Our target is the ribosome recycling factor of Candidatus Kuenenbacteria.

Target sequence: MKLEQYHPEFDKVIEHIKVDIGTLRTNRATPSMLENLMVEVYGSKMPLNQLGSIQAPEPRMLTVEPWDKSVLKNIEKAIQTASLGLNVSSEGTFLRIALSPMTEETRKELIKVLNDKLESGRRSLRGVRDDVKEAILAAEKNKEITEDERYKLVEGLDKLVREYNDKVEELGKKKEEEIKL

Starting minibinder: SEPLAREIAALIANIKALKGHLVRMLAKREELKAKLAAAKGDKEESARLRNLLRQQQTNGINVAKRMIKEAKARLKEVRAEKKADDKKEKKQ

Backbone model:
Amino acid sequence: MKLEQYHPEFDKVIEHIKVDIGTLRTNRATPSMLENLMVEVYGSKMPLNQLGSIQAPEPRMLTVEPWDKSVLKNIEKAIQTASLGLNVSSEGTFLRIALSPMTEETRKELIKVLNDKLESGRRSLRGVRDDVKEAILAAEKNKEITEDERYKLVEGLDKLVREYNDKVEELGKKKEEEIKL
Amino acid sequence: SEPLAREIAALIANIKALKGHLVRMLAKREELKAKLAAAKGDKEESARLRNLLRQQQTNGINVAKRMIKEAKARLKEVRAEKKADDKKEKKQ
Repeated sequence: MKLEQYHPEFDKVIEHIKVDIGTLRTNRATPSMLENLMVEVYGSKMPLNQLGSIQAPEPRMLTVEPWDKSVLKNIEKAIQTASLGLNVSSEGTFLRIALSPMTEETRKELIKVLNDKLESGRRSLRGVRDDVKEAILAAEKNKEITEDERYKLVEGLDKLVREYNDKVEELGKKKEEEIKL
Repeated sequence: SEPLAREIAALIANIKALKGHLVRMLAKREELKAKLAAAKGDKEESARLRNLLRQQQTNGINVAKRMIKEAKARLKEVRAEKKADDKKEKKQ
């Protein structure tokens, strides 16, 4: 029995945490905020990513450069109408979009939600740890491993769990910095 | 009939607008190609421009071509419907 066979289960928890905390809004502008925004153009409604390039040159700024300059005003109107807390300005051939600053109250609420999600992830890690420990104890009971081997596996499991808890801590610190930025 | 005639006119206008859009995107594409050629030796700018060309092809040009094809197919259908409908109205 090797603890390495359980790494995928711990990794699944980490990936779930990443997805879960990734849903939280930050002060960082990402192209995904605008990609699917519907723009009325050519007698139709088209998502913005089909009309031009969306870039995030700075943490709180987006730019939109349309493939076709004639639709710049249609795009600008769509962004303004979407009421996303975005400040839009025209730069002739492209649009500059600035994110409105997050209030301190909203930031505190997001950090609280972040901490709740991280704790939920830590509970999941404990669940995986408990499952692995049960498997180790069953292997000793079935005489597949010795008492000495069980002791060393449990010690290794504790070390492994600490490493994964450190990964959760790191994810939390990184996301908090993004919320504060 | 009048509703079908209005749909035909709208489809024709939309096809014309989409063709204009495609022409302007192809012109922009040549501009981007020229910028890519001028950015030779600048690894970061070359990568950025190649990405823009890929996005424009996939999300812009290919989409516009599909929309034109679909609108033309719909126009053919609606014209056939109007012809049949107009024939019925003459008999009444």

Every structure and binding effect here is computed, not measured.

## Gln56Asn

We assess Gln56Asn, in the binder's second helix, and it is predicted to underperform the starting design. Gln56 rests against Trp67 in a target loop, whereas the mutant has no reliable pose. Asparagine is one methylene shorter, perhaps too short to cover that ring.

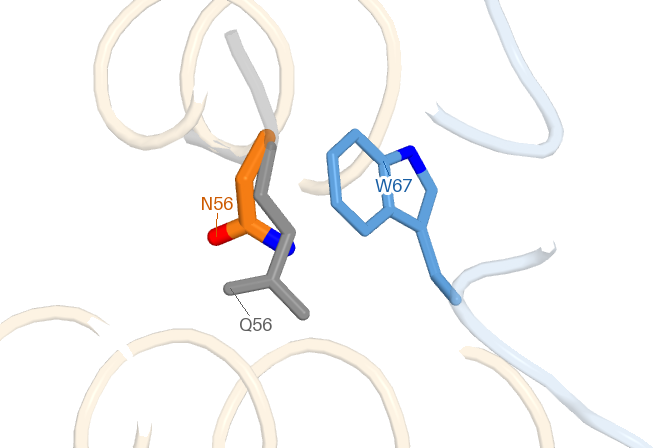
Gln56Asn beside target Trp67, with the old side chain gray, the new one orange and target residues blue. These views use one predicted model apiece and draw its polar contacts as dashes; some don't hold up in repeat predictions, and the text doesn't count them.

## Val63Gly

It seems that Val63Gly, farther along that helix, favors predicted binding. Valine lies against target Gln50, while glycine only grazes it, and binder Asn59 now meets target Asn49. Removing bulk may let the helix settle more comfortably. We carry Gly63 forward.

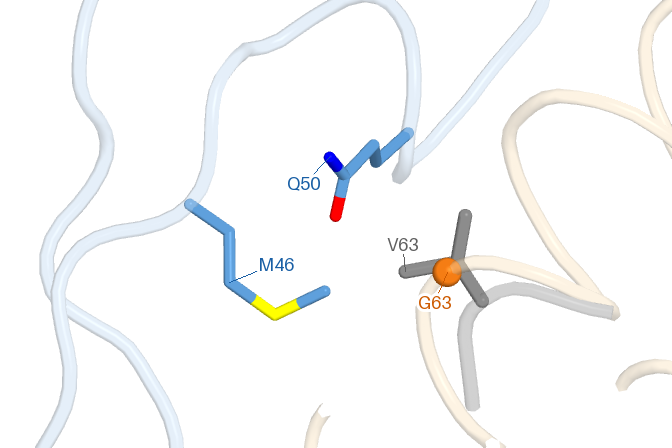
Val63Gly with target Met46 and Gln50.

## Met25Ser

Met25Ser, in the first helix, is predicted to lower affinity sharply. Methionine leans on target Trp67, and with serine no convincing complex emerges. A small hydroxyl group is probably a poor replacement for a long, greasy chain against an indole ring.

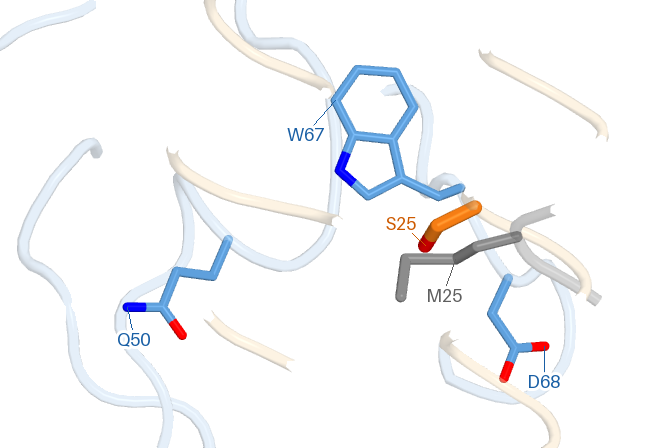
Met25Ser with target Gln50, Trp67 and Asp68.

## Asn14Gln

Incorporating Asn14Gln in the first helix is expected to reduce affinity. Asparagine touches target Tyr42; the longer glutamine instead hydrogen-bonds to target Ser44. Binder Leu18 shifts from Tyr42 to target Met46, and binder His21 lets go of target Asp68. The new bond apparently cannot pay for those losses.

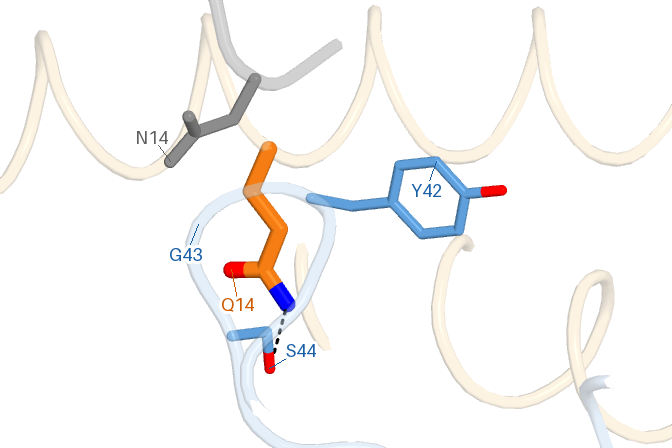
Asn14Gln with target Tyr42, Gly43 and Ser44.

## Ala17Tyr

The binder with Ala17Tyr is a far weaker predicted hit than the best design so far. This first-helix alanine sits against target Tyr42, and the mutant cannot be placed with confidence. There is probably no room for a second ring here.

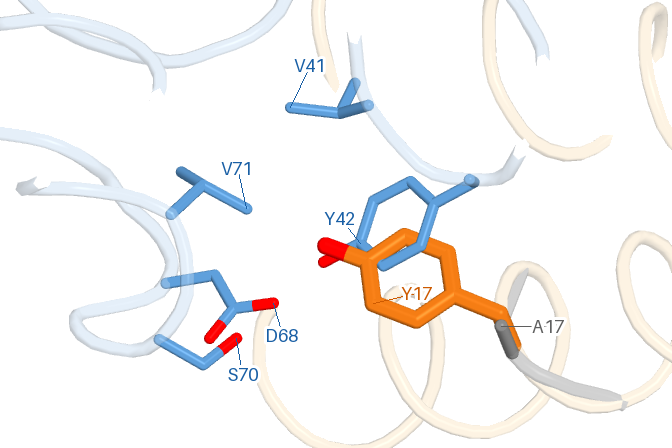
Ala17Tyr laid onto the earlier design's pose, with target Val41, Tyr42 and Asp68.

## Leu52Gln

When we assess Leu52Gln, in the second helix, it underperforms the best design so far in the prediction. Leucine only brushes target Ser53, Gln55 and Trp67. Glutamine hydrogen-bonds to target Glu65, which also forms a salt bridge with binder Arg48. But binder Leu18 leaves target Tyr42, and binder His21 loses its hydrogen bonds to that tyrosine and target Asp68, which may outweigh the gains.

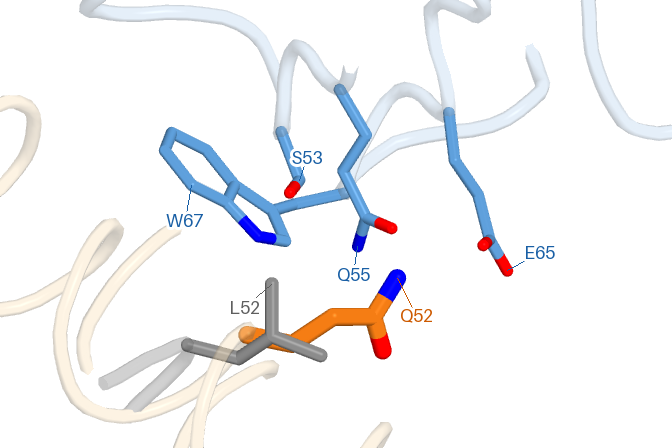
Leu52Gln with target Ser53, Gln55, Glu65 and Trp67.

## Gln55Glu

Gln55Glu, in the binder's second helix, appears highly unfavorable to predicted binding. The glutamine lies against target Trp67, and glutamate leaves us without a trustworthy pose. Their shapes are nearly identical, so the likely problem is the cost of partly burying a negative charge against the ring.

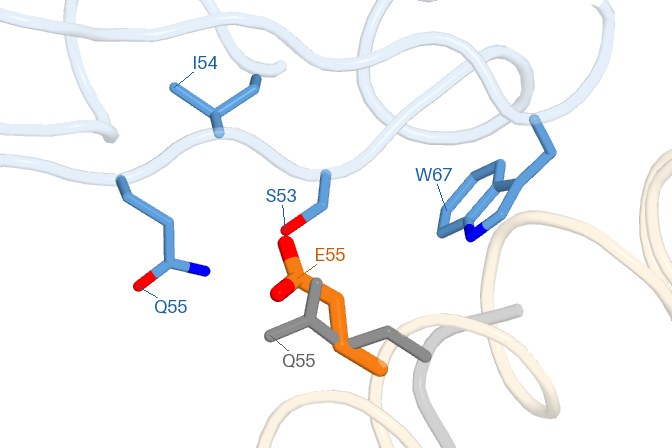
Binder substitution Gln55Glu with target Ser53, Gln55 and Trp67.

## His21Met + Gln56Leu

His21Met + Gln56Leu, one substitution in each helix, is predicted to enhance affinity greatly. Met21 gives up histidine's hydrogen bonds to target Tyr42 and Asp68, but still touches both and adds target Met46. Leu56 covers target Trp67, as glutamine did, with a fully nonpolar side chain. Elsewhere, binder Arg66 gains a hydrogen bond to target Gln50, while binder Lys28 leaves Trp67.

Better hydrophobic packing is a plausible reason, though we cannot divide the credit. Both substitutions go forward, joining Gly63.

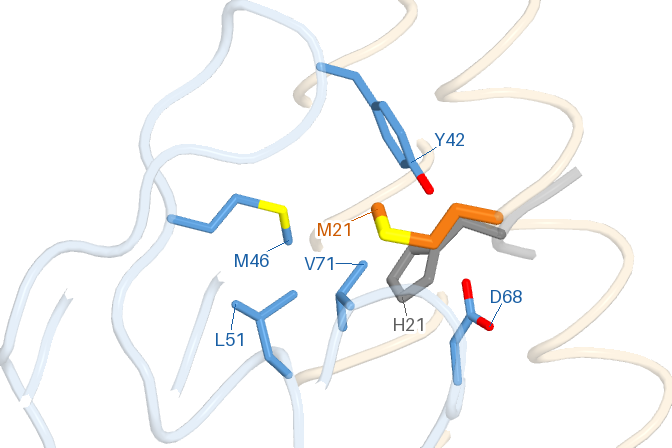
His21Met with target Tyr42, Met46 and Asp68.

## Leu52Glu + Arg66Phe

Incorporating Leu52Glu + Arg66Phe in the second helix leaves predicted affinity about the same. Position 52, by now resting on target Trp67, hydrogen-bonds to it as glutamate, but brings a like charge near target Glu65. Phe66 loses arginine's bond to target Gln50 and finds no steady partner, while binder Lys28 and Asn59 pick up Trp67. Gains and losses may cancel, and we keep neither substitution.

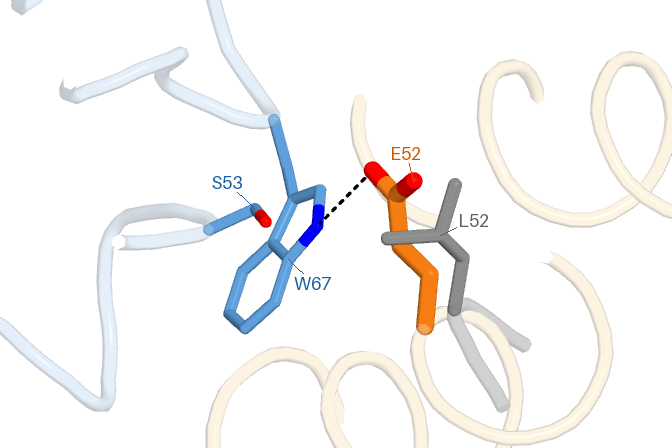
Leu52Glu with target Ser53 and Trp67.

## Leu56Phe

The binder with Leu56Phe is predicted to be a much weaker hit than the best design so far. Phenylalanine still meets target Trp67, but binder Gln55 loses that ring and binder Met21 loses target Met46. The bulkier side chain probably props the interface apart.

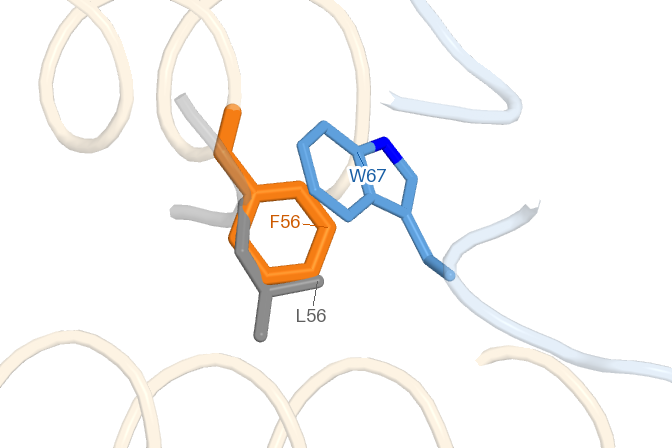
Leu56Phe with target Trp67.

## Leu18Glu + Gly63Trp

We assess Leu18Glu + Gly63Trp, and its predicted binding falls far below the best design so far. In the first helix, position 18 leaves target Tyr42 to touch target Met46 and hydrogen-bond to target Gln50. In the second, tryptophan presses on Gln50, which glycine hardly reached. The pose shifts, and binder Asn14 also loses Tyr42. The new charge, the new bulk or both could be responsible.

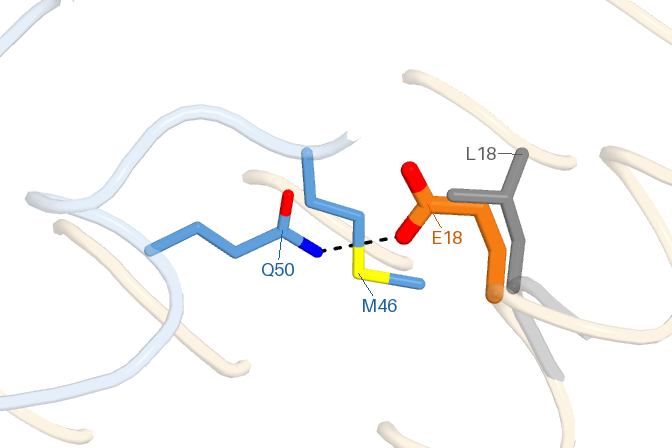
Leu18Glu with target Met46 and Gln50, the old binder laid onto the new pose.

## Met67Val

It seems that Met67Val, in the binder's second helix, is favorable to predicted binding. Both side chains lie on the target's strand residues Ser44 and Met46, so the contacts do not explain the gain. Perhaps compact valine has less flexibility to lose on binding. We carry Val67 forward.

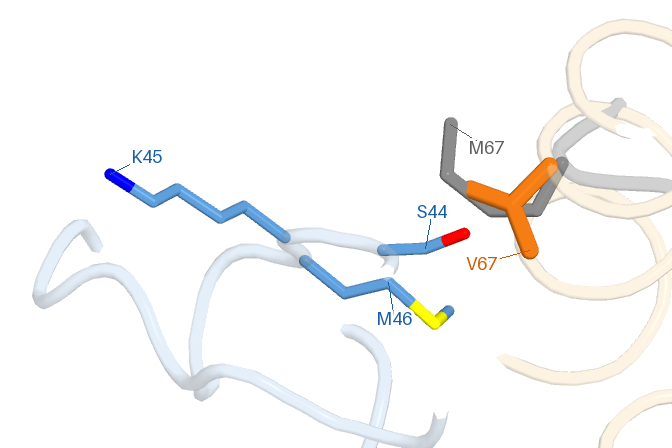
Met67Val with target Ser44, Lys45 and Met46.

## Asn14Gln + Val67Met

Asn14Gln + Val67Met comes out as strongly affinity-lowering in the prediction. Gln14 again trades target Tyr42 for a hydrogen bond to target Ser44. The restored Met67 touches target Met46 but not Ser44, and binder Arg66 loses its bond to target Gln50. Both residues have fared worse in single comparisons, so both probably contribute.

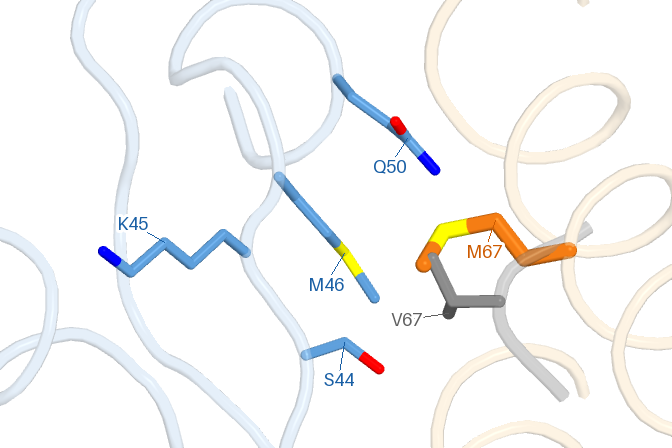
Val67Met with target Ser44, Met46 and Gln50.

## Met21Ala

Incorporating Met21Ala is predicted to reduce affinity. Alanine keeps target Tyr42 but cannot reach target Met46 or Asp68. Binder Arg24 also loses its hydrogen bond to target Ser70, and binder Asn59 and Arg66 leave target Gln50. Methionine's length seems to matter, filling the space between the target's loops and strand.

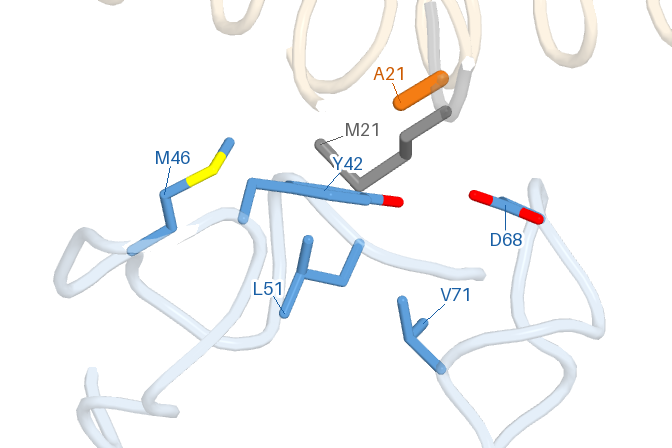
Met21Ala with target Tyr42, Met46 and Asp68.

## Asn14Leu + Ala17Gly

The binder with Asn14Leu + Ala17Gly is a weaker predicted hit than the best design so far. Leu14 keeps target Tyr42 and adds target Ser44, but Gly17 scarcely reaches the tyrosine that alanine touched. The binder's second helix also loses contacts with target Gln50 and Ser44. Glycine may loosen the first helix, though we cannot separate its effect from leucine's.

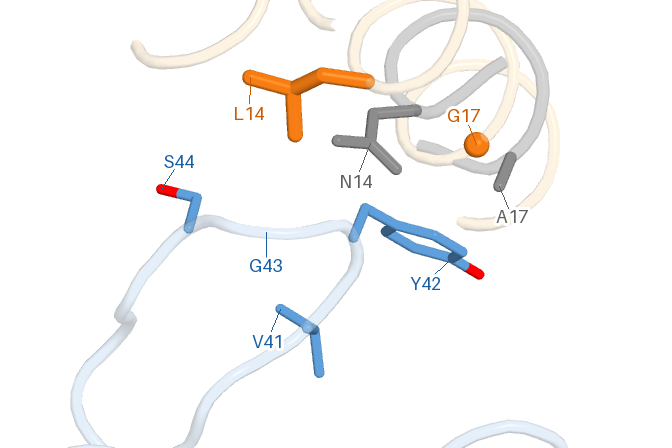
Asn14Leu + Ala17Gly with target Tyr42, Gly43 and Ser44.

## Arg24Phe + Leu52Asp

When we assess Arg24Phe + Leu52Asp, it is predicted to underperform the best design so far by a wide margin. In the first helix, Phe24 touches target Trp67 and Asp68 but cannot make arginine's salt bridge to Asp68 or its hydrogen bond to target Ser70. In the second, the short, charged Asp52 all but loses leucine's contact with Trp67. Either loss could account for the drop.

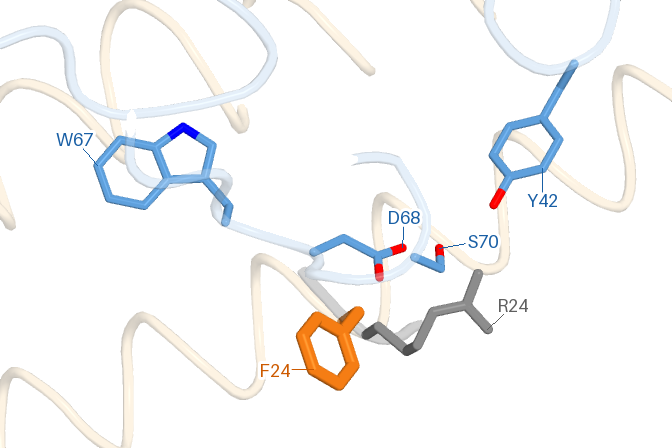
Arg24Phe with target Trp67, Asp68 and Ser70.

## Leu18Arg + Leu56Ala

Leu18Arg + Leu56Ala looks very unfavorable to predicted binding. Leu18 lies on target Tyr42 and Leu56 on target Trp67, and the mutant has no dependable pose. Adding charge at one ring while stripping cover from the other may weaken both anchors, though their separate effects are unknown.

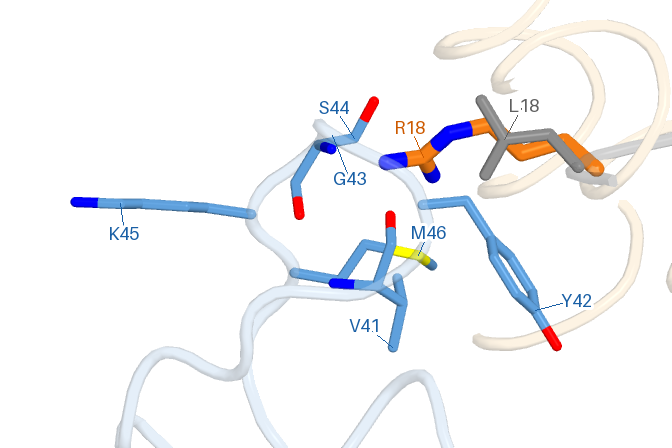
Leu18Arg laid onto the earlier design's pose, with target Tyr42, Ser44 and Met46.

## What this target wants

The best design overall carries His21Met + Gln56Leu + Val63Gly + Met67Val. It has a confidently modelled interface and is predicted to bind far better than the start.

Final sequence: SEPLAREIAALIANIKALKGMLVRMLAKREELKAKLAAAKGDKEESARLRNLLRQLQTNGINGAKRVIKEAKARLKEVRAEKKADDKKEKKQ

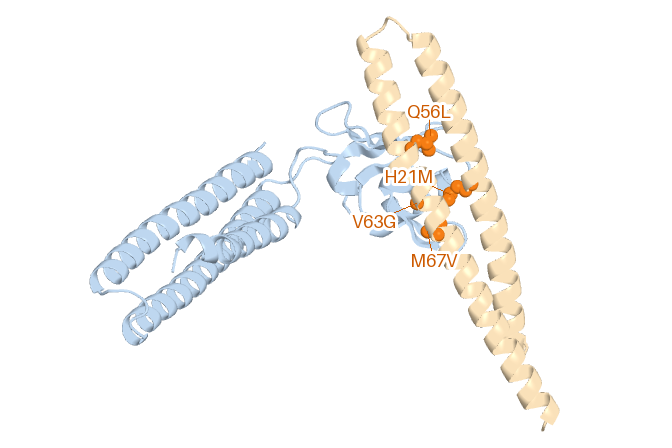
The final complex, with the target pale blue, the binder pale orange and side chains that differ from the start as orange spheres.

The predictions favor a close fit around the target's two aromatic loop residues. Against target Tyr42, they favor binder Asn14, a small Ala17, a nonpolar Leu18 and a long Met21 that also reaches target Met46 and Asp68. Against target Trp67, they favor uncharged, medium-sized side chains: binder Met25, Leu52, Gln55 and Leu56.

Around these anchors, binder Arg24 supplies a positive partner for target Asp68, and the models prefer glycine at binder position 63 and compact valine at 67, over target Ser44 and Met46. Binder Asn59 and Arg66 meet target Gln50, although the arginine appears replaceable, at least alongside Glu52.

The predictions advise against aromatic bulk at binder positions 17 and 56, shortened side chains at 21, 25 and 56, and a negative charge at 55. They also disfavor new hydrogen bonds that come at the expense of packing on the target's Tyr42.